Refining a nanobody against a bacterial acyl carrier protein

The target is a bacterial acyl carrier protein: MPVTQQYIDEIREIVAEALEIEPEEMTETSSFVDDHDGDSLRAIEILARLEKRYGVEIPQSELPKMGNLRAVYDVVAERANWDS

The starting nanobody, numbered sequentially along its chain, is: QVQLQESGGGLVQAGGSLRLSCAASGRISSTDVMGWFRQAPGKEREFVATVLLSSGSTVYADFVKGRFTLSRDNAKNMVYLQMNSLKPEDTAVYYCGAGKNYWTANDPSRIDYWGQGTQVTVSS

In silico complex, binder last:
């Protein structure tokens, strides 16, 4: 499995648990708010779990950029310097 | 059920400053975010800045680049936009908006309540 796909799968599990959905319900582009009933509290919880899991700081100001799985991966990868 | 009233717009020369205010009334407990959007003639309403009312966390559009600062006064149900280093391209009607979800706080189509707008005109 490519390293990028491994990270995407890990992030999918974290986000699905916080949204209280099965990981298989989420695609890379499905909207957390529109497709999975995400709200402000779940967004903050997801952010905190990602920070703890990957040892990064992600300001809450980044949350509006993080509306689907692919976008979350992009933010985390940048802040963790993956692929650098 | 939330009423928003903007004030503080006007005419200013490039490089100048303005401070916009937005007063919220009504059932404000039903909103999580408040902020500012703007609309220039012939353009769609665009995100400027939004704050999560519970924590004070703020998100800004990229074009702001530190020139604007959004602040809140929860006791008075007010948000403020301090606009510095104004440019002619900042000319627009500025709208106060309020919504339920910080995750979509930068999306005007997800904002539930709007004020009537206040004109900001920046001359060169």
């Amino acid at each position: 499995m490519p390293v990028t796909q491994q990270y995407i799968d890990e992030i999918r599990e974290i986000v699905a648990e916080a949204l209280e959905i099965e990981p298989e319900e989420m695609t890379e582009t499905s909207s957390f708010v529109d497709d999975h009933d995400g709200d402000s509290l779940r967004a903050i919880e997801i952010l905190a779990r990602l920070e703890k899991r990957y040892g990064v700081e992600i300001p809450q100001s980044e949350l509006p950029k993080m509306g689907n799985l692919r976008a979350v991966y992009d933010v985390v990868a940048e802040r963790a310097n993956w692929d650098s | 059920q939330v009423q928003l009233q903007e004030s503080g717009g006007g005419l200013v020369q490039a490089g100048g400053s303005l401070r916009l205010s937005c007063a919220a009334s009504g059932r404000i407990s039903s909103t999580d975010v408040m902020g500012w959007f703007r609309q220039a003639p012939g353009k769609e309403r665009e995100f400027v800045a939004t704050v999560l009312l519970s924590s004070g966390s703020t998100v800004y559009a990229d074009f702001v680049k530190g020139r604007f600062t959004l602040s809140r006064d929860n006791a008075k149900n007010m948000v403020y936009l301090q606009m510095n280093s104004l440019k002619p391209e900042d000319t627009a009607v500025y709208y106060c908006g309020a919504g339920k979800n910080y995750w979509t706080a930068n999306d005007p189509s997800r904002i539930d309540y709007w004020g009537q707008g206040t004109q900001v005109t920046v001359s060169s």

All structures and binding effects described here are predicted by computation, and none has been measured.

Round one makes two swaps in the nanobody, Ser55Asp + Asn101Lys, and predicted affinity falls sharply. In the starting design, Ser55 in CDR2 hydrogen-bonds to the target's Gln60, while Asn101 in CDR3 hydrogen-bonds to the backbone of target Gly38 and rests against Asp39. The variant cannot be placed reliably on the target. Disturbing those small polar partners may be the cause, but we cannot separate the swaps. The starting sequence remains our working design.

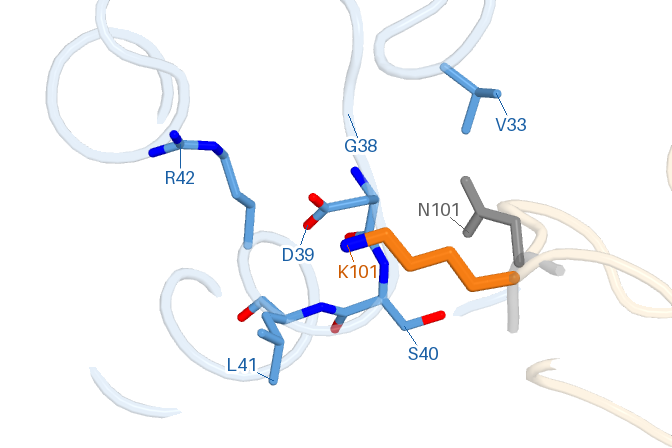
Asn101Lys is laid onto the earlier design's pose near target Gly38, Asp39 and Ser40, with the old side chain gray, the new one orange and target residues blue. These views use one predicted model apiece and draw its polar contacts as dashes; some don't hold up in repeat predictions, and the text doesn't count them.

Round two tries Thr58Trp in CDR2, which is predicted to boost binding greatly. Old and new side chains alike only graze the target's Ser61, and the changes appear elsewhere. Binder Leu52 now meets target Gln60, and binder Tyr102 settles against target Ser40 and Ile44. Meanwhile, binder Ser57 loses its hold on Gln60, and binder Val59 leaves target Pro64. The bulky ring may act indirectly, by shifting how the loops sit. Trp58 joins the working design.

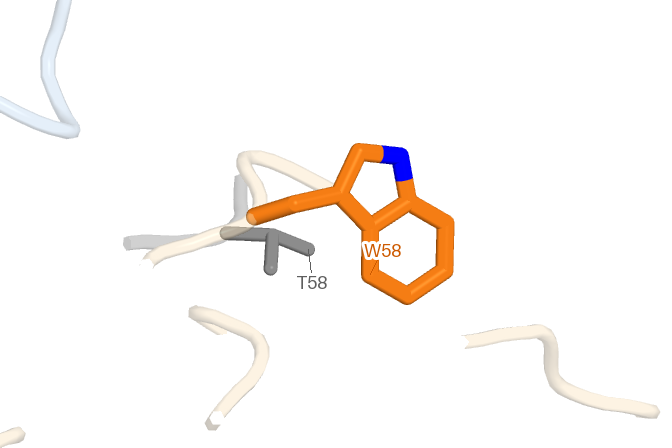
Thr58Trp is shown alone, since no target residue is close enough to be drawn.

Round three brings Asn106Asp + Arg110Lys, both in CDR3, and the modelled interaction gets stronger. Position 106 still lies against the target's Pro64, and lysine preserves the salt bridge that arginine made with the target's Asp34. The partners are unchanged, so the contacts do not explain the gain. We carry both swaps forward.

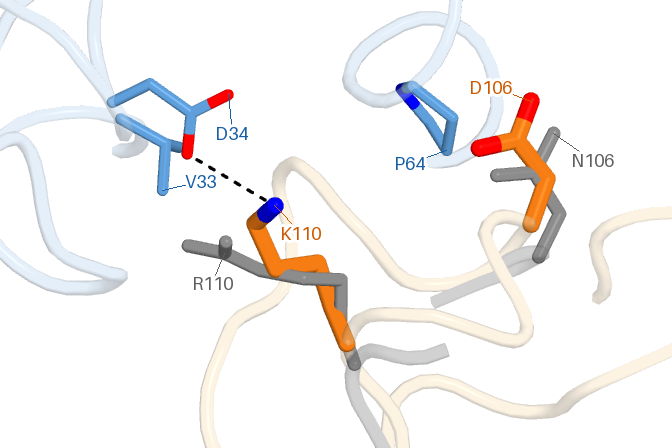
Asn106Asp + Arg110Lys appear with target Val33, Asp34 and Pro64.

With Leu52Phe + Trp103Phe, the variant of round four is expected to be a stronger binder. In CDR2, Leu52 reached only the target's Gln60, whereas phenylalanine also covers Leu63 and Pro64, a nonpolar surface well suited to a flat ring. In CDR3, Trp103 occupied a largely hydrophobic pocket and hydrogen-bonded to the backbone of target Met66. Phe103 gives up that bond and the reach to target Leu19, Asp39 and Ile46, but sits among Phe32, Val33, Gly38, Ala43, Leu63 and Met66. This round alone cannot divide the credit, and both phenylalanines enter the working design.

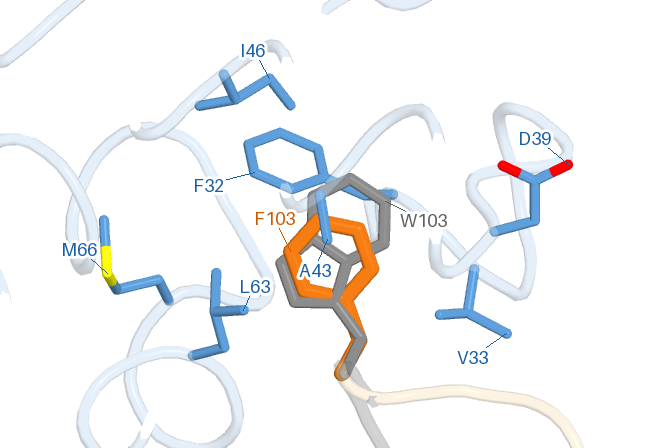
Trp103Phe is seen among target residues including Phe32, Val33, Ala43, Leu63 and Met66.

Round five tests Tyr102Ser in CDR3, and predicted affinity drops steeply. Serine keeps the backbone hydrogen bond to the target's Ser40 and even adds one through its side chain. It cannot, however, reach target Ile44 and Leu63 as the tyrosine did. Covering those hydrophobic side chains appears to be worth much more than an extra polar contact, so Tyr102 stays.

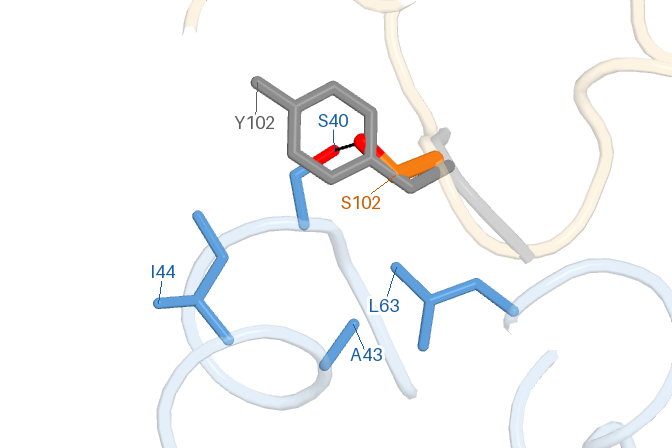
Tyr102Ser is shown beside target Ser40, Ala43, Ile44 and Leu63.

In round six, Ser54Ile + Phe103Trp leaves predicted binding about the same. Position 54 in CDR2 has no lasting contact with the target as either residue. Tryptophan regains its hydrogen bond to the backbone of target Met66 and extends to Leu19, Asp39, Arg42 and Ile46. That wider footprint brings no net advantage in this pairing, and the working design is unchanged.

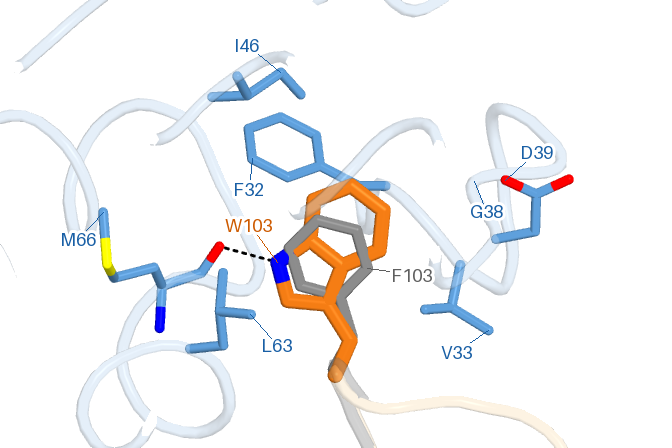
Phe103Trp is drawn with target residues including Phe32, Val33, Ile46 and Met66.

Round seven combines Ser55Asp + Phe103Leu and is predicted to diminish binding severely. Asp55 hardly meets the target's Gln60, to which serine was hydrogen-bonded. Leu103 retains target Val33, Ala43 and Leu63 but loses Phe32, Gly38 and Met66, suggesting that it underfills the pocket. Binder Ser54 picks up a hydrogen bond to Gln60, and binder Phe52 reaches target Ser61, apparently without making up the loss. We keep neither swap.

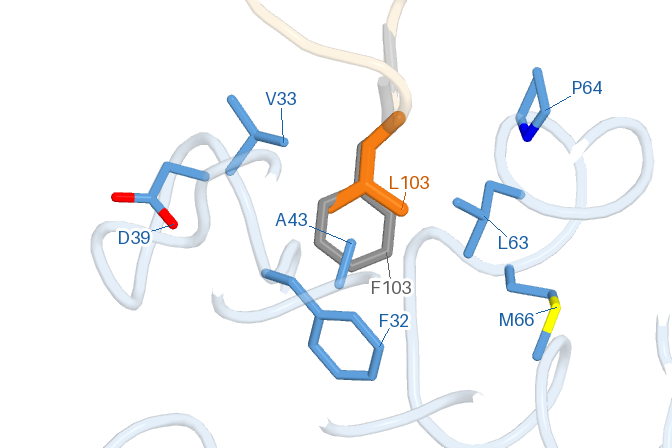
Phe103Leu appears with target residues including Phe32, Val33, Ala43, Leu63 and Met66.

For round eight the swaps are Ser57Val + Asn101Thr, and we expect a much weaker binder. In CDR2, valine lies against target Gln60 and Ser61, where serine only brushed Gln60. Thr101 touches target Val33, but asparagine's hydrogen bond to the Gly38 backbone and its contact with Asp39 are gone. Binder Phe103 also slips off target Leu63. The shorter, branched threonine may be unable to anchor CDR3, although valine could share the blame. The pair is set aside.

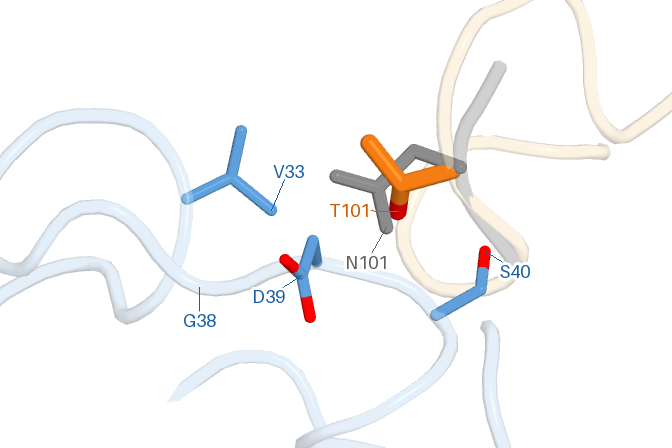
Asn101Thr is shown near target Val33, Gly38, Asp39 and Ser40.

Round nine takes Phe103Trp by itself, and predicted affinity is essentially unchanged. Tryptophan again spreads farther through the pocket and hydrogen-bonds to the target's Met66 backbone. Either ring therefore seems adequate, which points to Leu52Phe as the likely source of the gain in round four. The working design keeps Phe103.

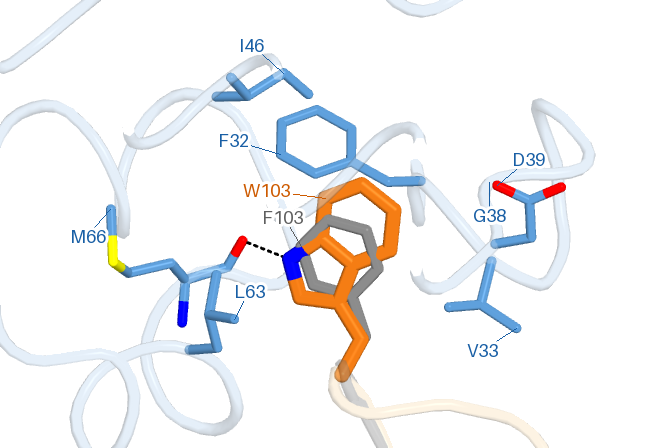
Phe103Trp sits among target residues including Phe32, Gly38, Asp39, Leu63 and Met66.

Round ten changes two CDR3 neighbors, Asn101Tyr + Tyr102Asn, and the modelled interaction gets far weaker. No dependable bound arrangement emerges, so we can only reason from what was removed: the amide that bonded to the target's Gly38 backbone, and the ring that covered its Ile44 and Leu63. The loop has the same composition, but each kind of side chain seems to need its own place. We retain the original order.

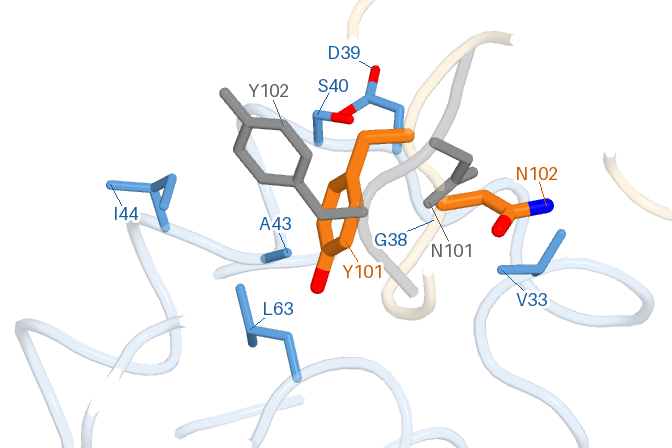
Asn101Tyr + Tyr102Asn are laid onto the earlier design's pose near target Gly38, Asp39, Ser40, Ile44 and Leu63.

In round eleven, Ala105Ser + Lys110Asp in CDR3 is predicted to diminish binding greatly. Position 105 only skims the target's Pro64, before and after. At 110, the salt bridge to target Asp34 disappears, and aspartate finds no steady partner. Replacing a positive charge with a negative one near an acidic residue is the likelier cause, though it is not tested alone. Neither swap is adopted.

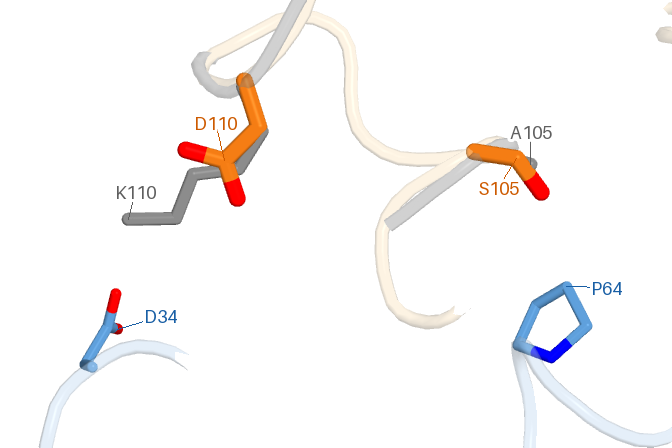
Ala105Ser + Lys110Asp are drawn with target Asp34 and Pro64.

Round twelve pairs Asp32Glu + Phe103Ile, and predicted affinity plunges. In the working design, Asp32 in CDR1 hydrogen-bonds to the target's Ser40, and Phe103 occupies the pocket. The variant's position on the target is too uncertain to read contacts from. A longer acid might misplace that bond, and a branched isoleucine might fit poorly where a ring sat. We discard the pair.

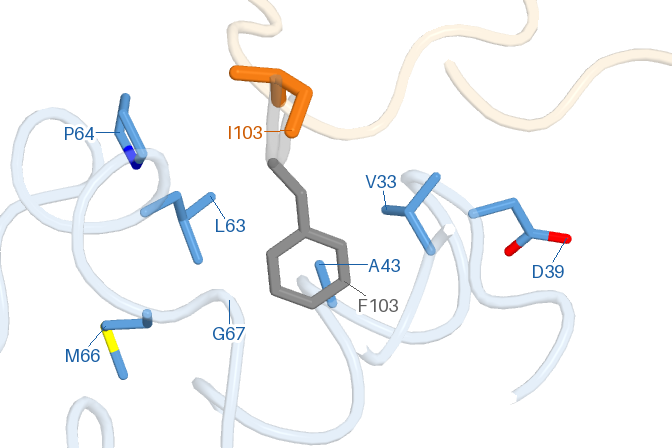
Phe103Ile is shown with target residues including Val33, Ala43, Leu63 and Met66.

Round thirteen, Ser57Asp + Phe103Leu, is expected to give a weaker binder. Asp57 turns a glancing contact into a hydrogen bond with the backbone of target Gln60, and binder Phe52 gains target Ser61. But Leu103 once more loses target Phe32, Gly38 and Met66. The decline is milder than in round seven, which suggests that aspartate is better tolerated at 57 than at 55. The working design stands.

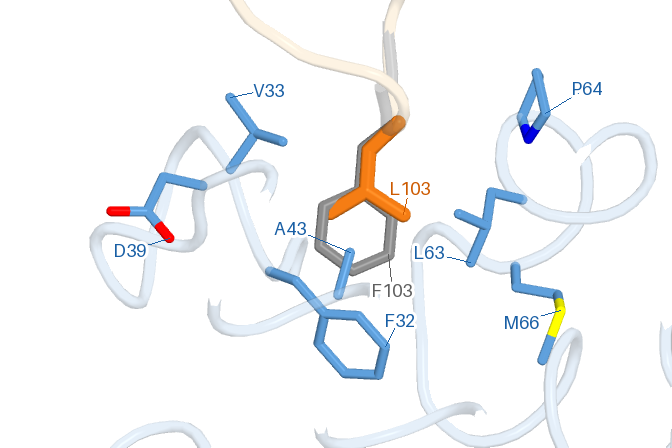
Phe103Leu is seen near target residues including Phe32, Val33, Leu63 and Met66.

With Ser55Tyr + Lys100Leu in round fourteen, the modelled interaction holds roughly steady. Tyr55 exchanges serine's hydrogen bond to target Gln60 for close contact with Gln60 and Ile44. Position 100 in CDR3 stays at the fringe of target Ser40, and binder Phe103 loses target Leu63. The new ring may offset these losses, so the hydrogen bond at 55 looks replaceable. We carry neither swap forward.

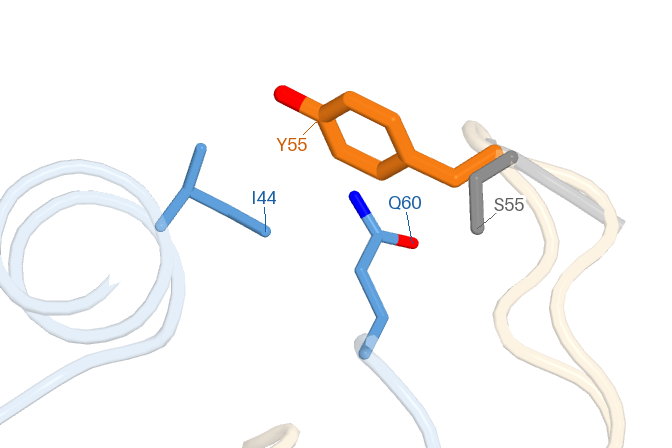
Ser55Tyr appears beside target Ile44 and Gln60.

Round fifteen introduces Ser57Ile + Phe103Met, and predicted affinity falls a long way. Ser57 made little contact with the target, while Phe103 lay in its pocket, and the variant yields no trustworthy complex to compare. Flexible methionine may be a poor substitute for a rigid ring, or isoleucine may crowd CDR2. Both are left behind.

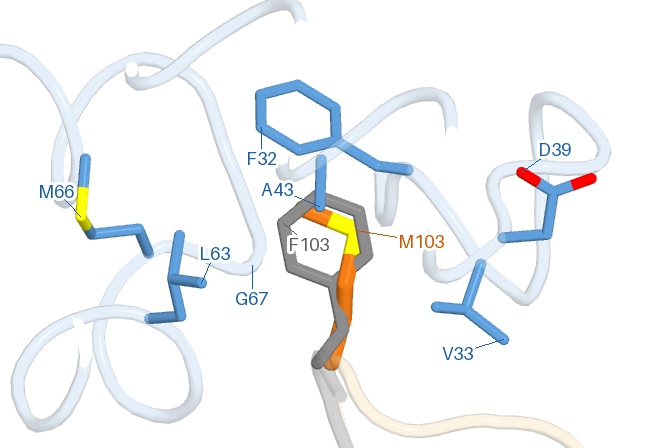
Phe103Met is drawn among target residues including Phe32, Val33, Ala43, Leu63 and Met66.

In round sixteen, Ser55Ala + Phe103Ile is expected to make a far weaker binder. Alanine removes the hydroxyl that bonded to target Gln60, and isoleucine removes the ring from the pocket. Again, the binding geometry is uncertain. The resemblance to round twelve casts suspicion on Ile103, without isolating it. The working design does not change.

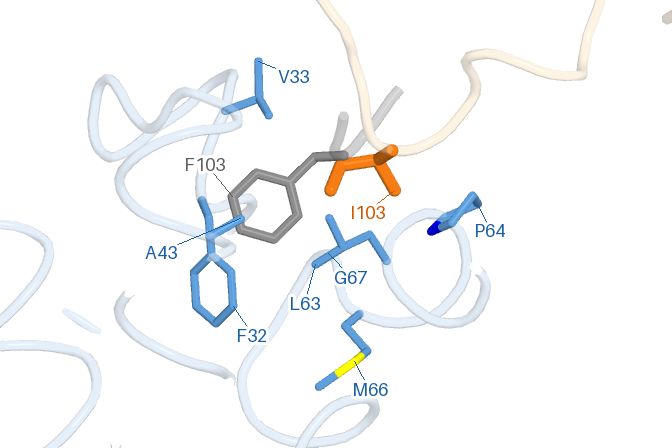
Phe103Ile is shown near target residues including Phe32, Ala43, Leu63 and Pro64.

Round seventeen makes the single swap Phe52Tyr, and the modelled interaction gets weaker. Tyrosine gains a hydrogen bond to the backbone of target Gln60 and still touches Gln60 and Leu63. However, it loses target Pro64, and binder Phe103 loses Leu63. Accommodating the hydroxyl may pull the ring away from a better nonpolar fit, so Phe52 stays.

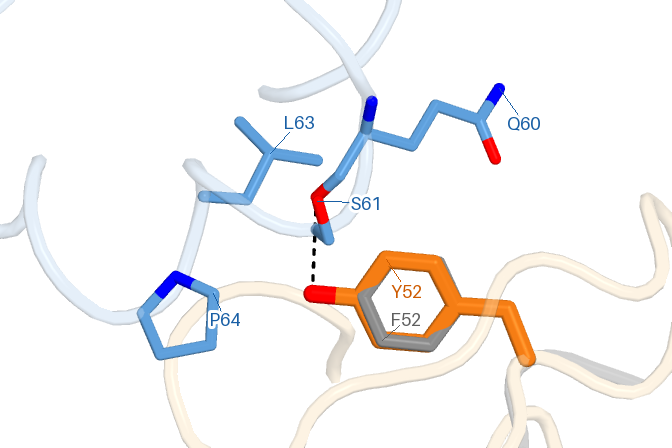
Phe52Tyr is seen with target Gln60, Ser61, Leu63 and Pro64.

The best design overall is thus the one from round four, carrying Leu52Phe + Thr58Trp + Trp103Phe + Asn106Asp + Arg110Lys. Its interface is modelled with confidence, and it is expected to be a much stronger binder than the starting nanobody.

Its sequence is: QVQLQESGGGLVQAGGSLRLSCAASGRISSTDVMGWFRQAPGKEREFVATVFLSSGSWVYADFVKGRFTLSRDNAKNMVYLQMNSLKPEDTAVYYCGAGKNYFTADDPSKIDYWGQGTQVTVSS

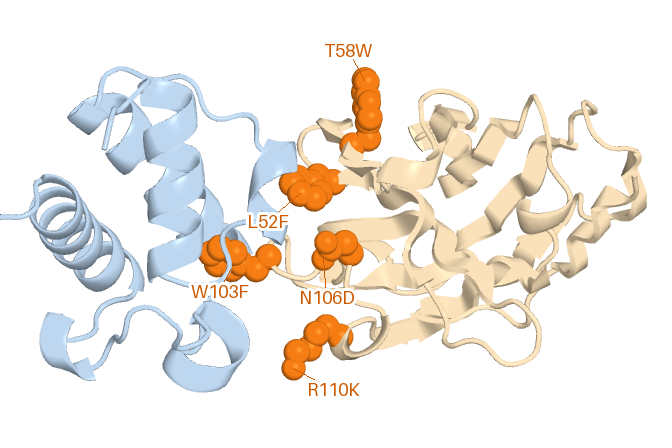
The whole final complex shows the target in pale blue and the binder in pale orange, with side chains that differ from the start as orange spheres.

So what does this target want from a binder? Above all, the predictions favor aromatic rings on its hydrophobic surface. Binder position 103 takes phenylalanine or tryptophan in the pocket lined by target Phe32, Val33, Ala43, Leu63 and Met66. Every variant with leucine, isoleucine or methionine there is predicted to bind more weakly, though each carries a second swap. Binder Tyr102 covers target Ile44 and Leu63, and binder Phe52 spans target Gln60, Leu63 and Pro64. Tryptophan at binder position 58 is also favored, apparently for an indirect effect.

Around that core, the predictions favor keeping the binder's polar anchors, although the evidence comes from paired swaps: Asn101 at the target's Gly38 backbone, Asp32 at target Ser40, and a positive charge at 110 facing target Asp34, with Lys110 accompanied by Asp106 in the best design. Binder position 55, beside target Gln60, suits serine and seems to tolerate tyrosine. The models argue against acids at 55 or 110, against shrinking 102, and against giving up close nonpolar contact for the sake of an extra hydrogen bond.